Q: The target is a HIT domain-containing protein from Candidatus Roizmanbacteria, possibly just one domain of it: MLNSQDCLFCKIATGKIPSHIIYEDEKYLCFLDIRPHTVGDSLLIPKKHYVWTYDVPDFGEYWETARKITQLMMEKLNADWVNYFTYGHIQHAHIHILPRYKSIYDASNKDMIPPEMKVTQEELKAISERFHNPSR

The starting design is a 64-residue minibinder: QLSPAFRELQRRLERIDLSDEAARRRVREVMKESNEEIALSRLAMLAIIYGNDEMAEALREFRQ

Co-folded model of the target and the binder:
Amino acid sequence: MLNSQDCLFCKIATGKIPSHIIYEDEKYLCFLDIRPHTVGDSLLIPKKHYVWTYDVPDFGEYWETARKITQLMMEKLNADWVNYFTYGHIQHAHIHILPRYKSIYDASNKDMIPPEMKVTQEELKAISERFHNPSR
Amino acid sequence: QLSPAFRELQRRLERIDLSDEAARRRVREVMKESNEEIALSRLAMLAIIYGNDEMAEALREFRQ
């Protein structure tokens, strides 16, 4: 029997582990990856514990939520396109949402996921605040 | 060794008003980078993070 008290993402969903949230509704939470590959690299999770993405009861709604967040990234971060990935070993469903920027990463990456970027906690906070404050 | 074009970019970025002190510290730190490609990548990241349109424009013009 899986125990949600031992799940990292359940702890993030309940606020027991702090995170930099960029989107939240009744069913889903999206927060910044602390080891991002691009600015805005994030994880979209159901708040309830489901092991894999295909275990989420309303699978279409889950992916429509990812699309909504993509639109926010294009608006708030000026992302040029977005990649989605469903990999990883943590047994709590998560979609990686990876915004891409033509003008900034062209020299470093053609079609591959760029290497992990160095980012500070202050920078993670600044990124998340772009989603909570009126746009300039 | 930094190109003359890159040094002009640095001077332009120094004139940009960054209201956030954390942003100003990071830009100053990045400007100490001796590798031009690494510096450009880090400056581009900061322009996005802080949403600074003037900085983003300067970087875009440099690439032209």

Where do they meet?

A: The binder's third helix lies against target loop residues V39, Y101, I104 and M117, and target helix residues E123, A126, I127 and R130. The structures are modelled, so every effect on binding is a prediction. Each variant is compared with its parent, the best design so far.

Q: Binder I49 touches target V39, E123 and I127, Y50 rests on target A126, and R63 pairs with target D106. Do I49T, Y50E and R63E make binding less effective?

A: Yes, less effective, the prediction says. No reliable placement emerges. Lost hydrophobic surface and carboxylates near acidic target residues are plausible causes.

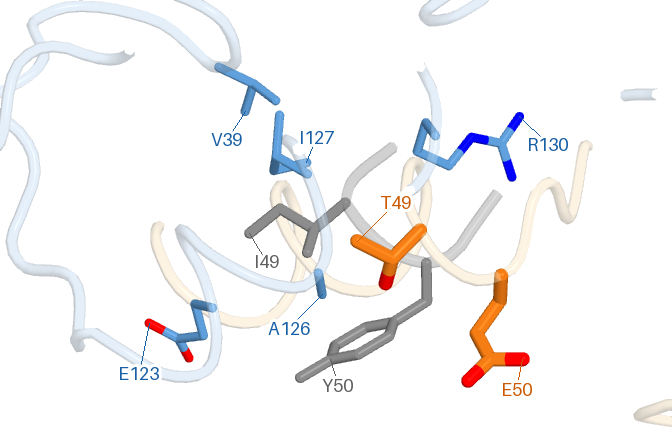
I49T and Y50E near target V39, E123 and A126, with old side chains gray, new ones orange and target residues blue. Only one of the repeated predictions is pictured each time, with dashes for its possible hydrogen bonds; the text counts only contacts that most of the models share.

Q: Binder A44 touches target I104, while I48 sits against target V39, Y101 and I104. What is predicted for A44K with I48P?

A: Decline, and a large one. The binding position is uncertain. Proline probably disrupts the third helix, and lysine may crowd alanine's spot.

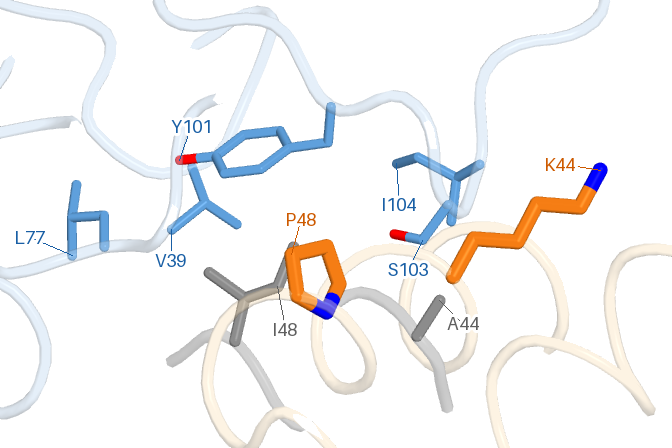
I48P and A44K near target V39, Y101 and I104.

Q: Binder R26 forms a salt bridge with target E123. With R26Y and Y50H, the latter at the target A126 contact, would the binder lose grip?

A: Yes, its predicted grip loosens greatly, with no dependable arrangement. Tyrosine cannot supply arginine's charge, and histidine is smaller and more polar than Y50; either may matter.

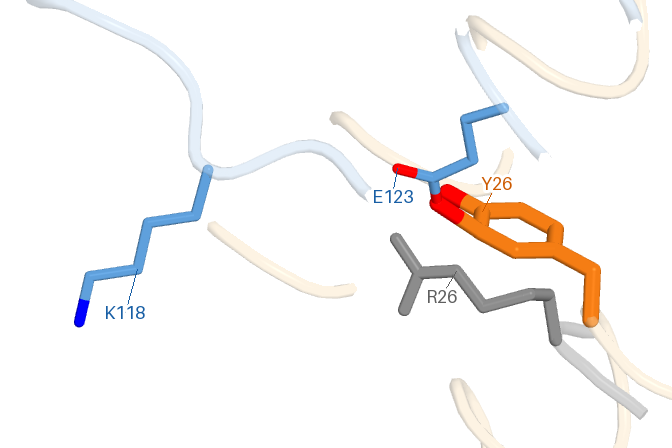
R26Y near target K118 and E123.

Q: Binder E37 has no lasting contact, I48 meets target V39, Y101 and I104, and Y50 meets target A126. Do E37L, I48V and Y50R weaken binding?

A: Yes, predicted binding is far weaker, and the placement is unresolved. Valine may underfill its site, while arginine could repel target R130.

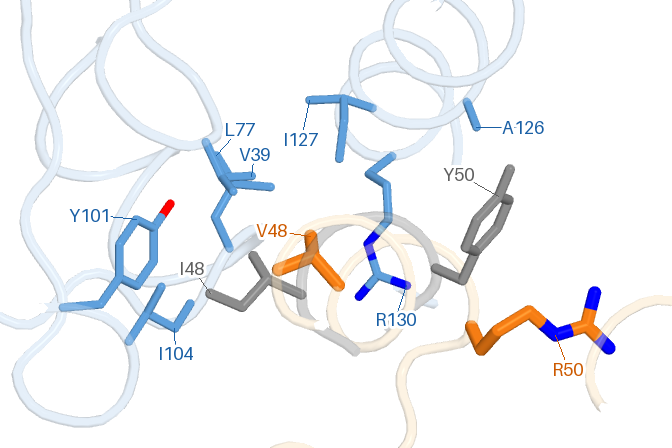
I48V and Y50R near target V39, Y101, A126 and R130.

Q: Binder A44 and I48 share target I104, and R63 pairs with target D106. What verdict describes A44G, I48L and R63V together?

A: Decline, as modelled. G44 only grazes target I104, L48 keeps V39 and Y101 but lets go of I104, and V63 loses the salt bridge. Thinner coverage of the target loop may outweigh new hydrogen bonds elsewhere.

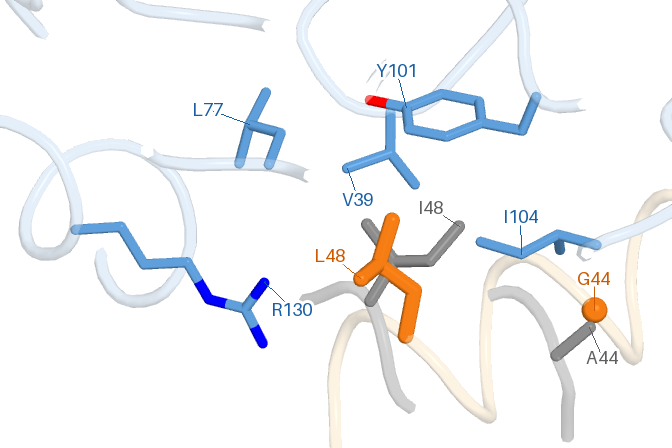
I48L and A44G near target V39, Y101 and I104.

Q: Binder L46 brushes target E123, G51 brushes target R130, and R63 pairs with target D106. Would L46I, G51V and R63L loosen the grip?

A: Yes, sharply, in a prediction that finds no convincing fit. Valine may strain the loop after the third helix, and leucine cannot form a salt bridge.

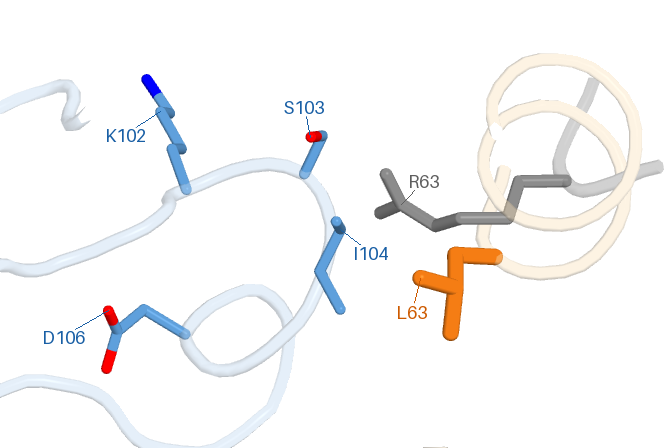
R63L near target S103, I104 and D106.

Q: Binder I48 and I49 both press on target V39, and L46 skims target E123. Do L46N, I48Y and I49F make the binder less effective?

A: Yes, it is predicted to be less effective. Its position is unclear, but the rings may be too bulky for the isoleucine sites.

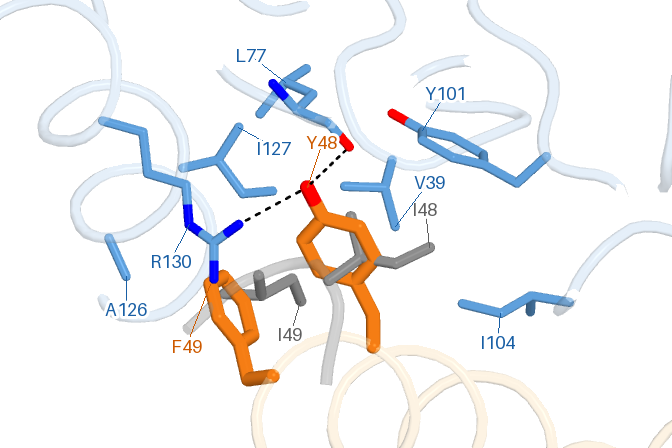
I48Y and I49F near target V39, Y101 and I127.

Q: Binder S41 makes no consistent contact, and M45 lies against target V39 and M117. What follows from S41K with M45Q?

A: Predicted improvement, so this becomes the parent. Q45 keeps methionine's contacts, K41 just reaches target I104 and P115, and binder Y50 now also touches target E123. Long side chains with polar tips may suit this loop surface, though neither substitution is isolated.

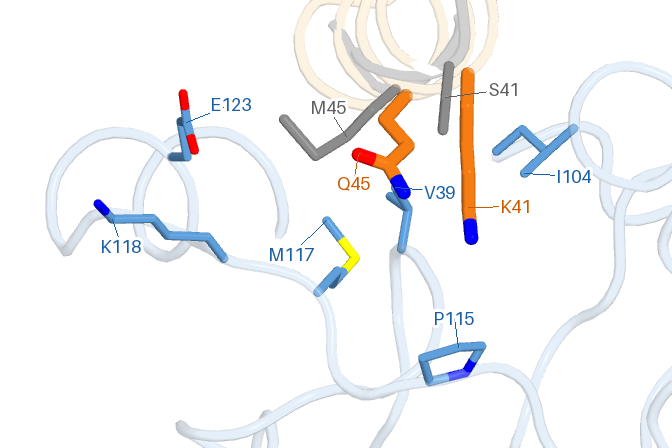
M45Q and S41K near target V39, I104, P115 and M117.

Q: Binder A22 grazes target E122, A23 has no regular partner, and Y50 covers target E123 and A126. Would A22V, A23L and Y50F cost grip?

A: No, the predicted grip tightens, and all three carry forward. V22 settles against target E122, F50 keeps tyrosine's contacts, and L23 stays off the target. Binder R42 gains a salt bridge with target E123. The added packing and charge pairing may both help.

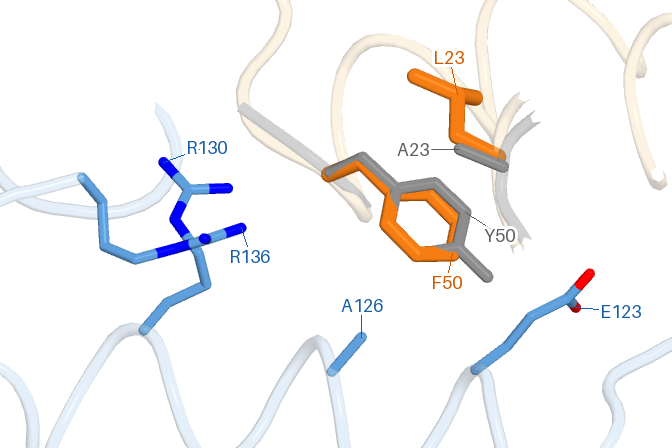
Y50F and A23L with target E123, A126 and R130.

Q: Binder R25 pairs with target E122, and G51 lightly touches target R130 and R136. Do R25N and G51Y impair binding?

A: Yes, according to the prediction. Y51 leans on target R130, but N25 loses the salt bridge, and binder K41 and Q45 lose contacts the parent makes with target Y105. The ring apparently cannot compensate.

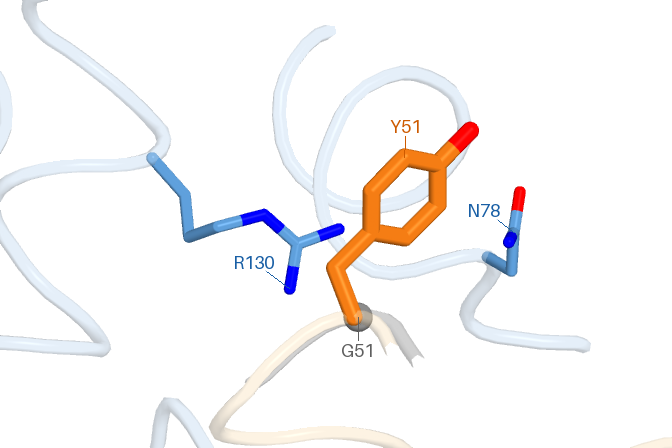
G51Y near target N78 and R130.

Q: In the parent, R26 skims target T120, E122 and E123, K41 touches target Y105, and A44 touches target I104. A verdict on R26M, K41R and A44S?

A: Decline is the prediction. R41 and S44 keep those contacts and M26 rests on target E123, but binder F50 loses E123. Removing positive charge beside the target's glutamates may contribute.

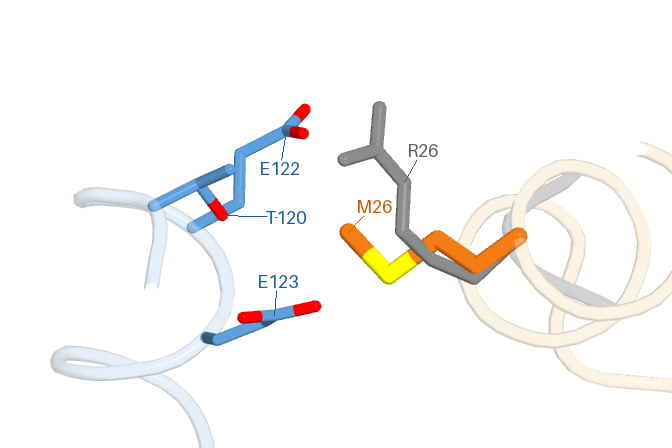
R26M near target T120, E122 and E123.

Q: Binder R42 pairs with target E123, Q45 contacts target V39, Y105 and M117, and R63 hydrogen-bonds to target I104's backbone. Would R42Y, Q45A and R63K loosen the hold?

A: Yes, the modelled hold loosens. Y42 trades its salt bridge for contact with target M117 and a hydrogen bond to K118's backbone. A45 hardly reaches the target and K63 disengages, losses that probably outweigh tyrosine's gains.

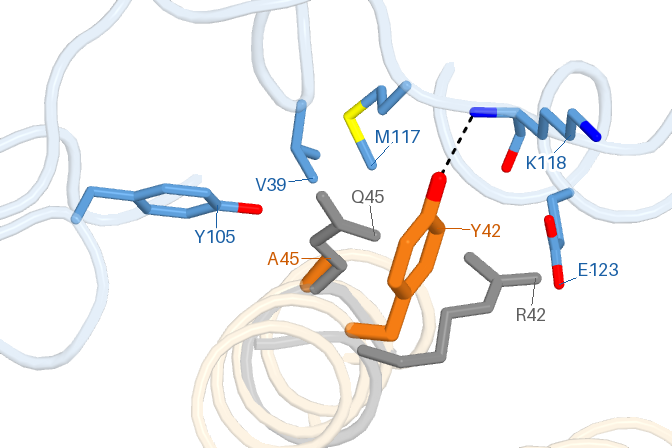
Q45A and R42Y near target V39, M117, K118 and E123.

Q: Binder I48 contacts target V39, Y101, I104 and Y105, while F50 covers target E123 and A126. Do I48V and F50K reduce binding?

A: Yes, predicted binding falls. V48 no longer reaches target Y105, K50 only brushes target A126 and R130, and binder R25 loses its salt bridge. Lysine seems a poor replacement for a flat hydrophobic ring.

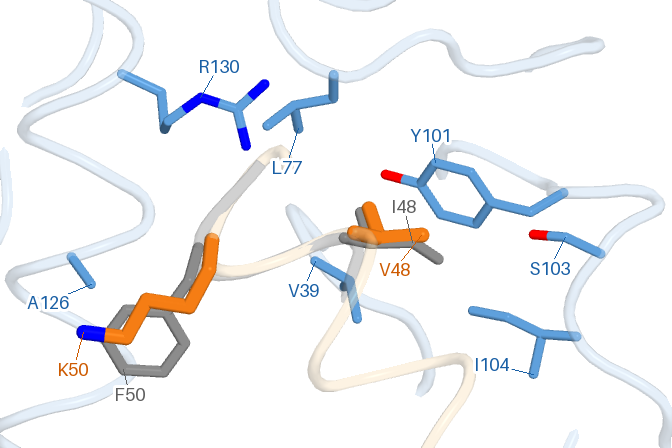
I48V and F50K near target V39, Y101, A126 and R130.

Q: Binder F6 and M55 have no stable target contacts, and R26 skims target T120, E122 and E123. What about F6Y, R26K and M55V?

A: Improvement, by prediction, giving a new parent. K26 hydrogen-bonds to target T120 and forms salt bridges with E122 and E123. That is the likeliest explanation, although Y6 and V55, still off the target, could act through the fold.

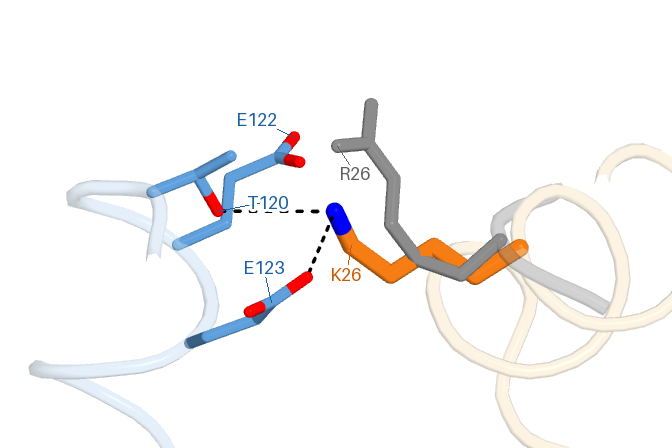
R26K near target T120, E122 and E123.

Q: With K26 bridging those glutamates and F50 on target E123 and A126, would K26H and F50M lose grip?

A: Yes, the computed grip is much looser. H26 touches both glutamates and hydrogen-bonds to target E122, but the salt bridges vanish, presumably because histidine is mostly neutral. M50 retains only target A126.

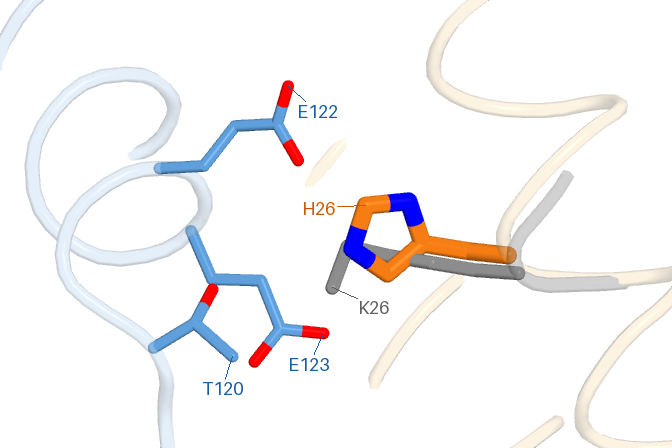
K26H near target T120, E122 and E123.

Q: Binder R42 pairs with target E123, L46 grazes it, and I49 meets target V39, E123 and I127. Do R42E, L46I and I49L make binding less effective?

A: Yes, far less in the prediction, with no trustworthy placement. E42 probably repels target E123, and the altered branching at 46 and 49 may disturb packing.

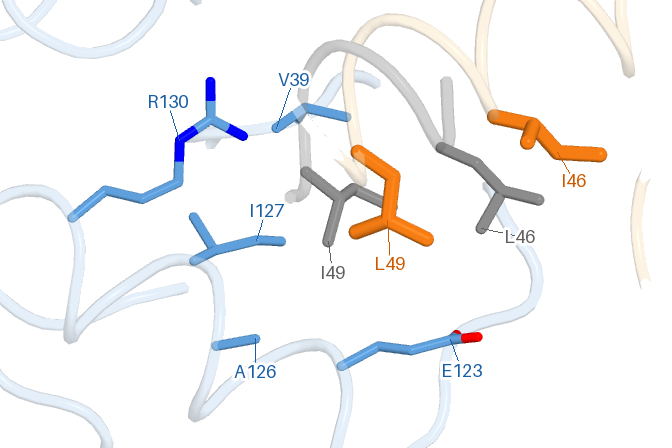
I49L and L46I near target V39, E123 and I127.

Q: Which design is best overall?

A: The one carrying F6Y, A22V, A23L, R26K, S41K, M45Q, Y50F and M55V. Its predicted binding is far better than the start's, with a confidently modelled interface: QLSPAYRELQRRLERIDLSDEVLRRKVREVMKESNEEIALKRLAQLAIIFGNDEVAEALREFRQ

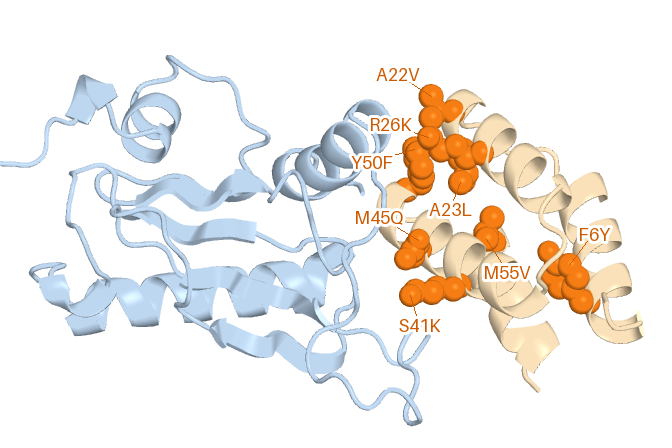
The final complex, with the target pale blue, the binder pale orange and changed side chains as orange spheres.

Q: What does this target want from a binder?

A: The predictions favor a hydrophobic center on the third helix: I48 against target V39 and Y101, its backbone bonded to R130; I49 against target V39, E123 and I127; and F50 over target E123 and A126. Beside these, they favor small A44 and longer Q45, which reaches target V39 and M117.

They also favor positive R25, K26 and R42 facing target E122 and E123, with V22 against E122. Binder K41 and R63 engage the target loop at S103 and I104.

Substitutions always came in groups, so individual preferences are inferred. The predictions argue against proline in the third helix, reshaping either isoleucine, polar or charged replacements for the ring at 50, and neutral or acidic replacements for the positive residues facing the target's glutamates.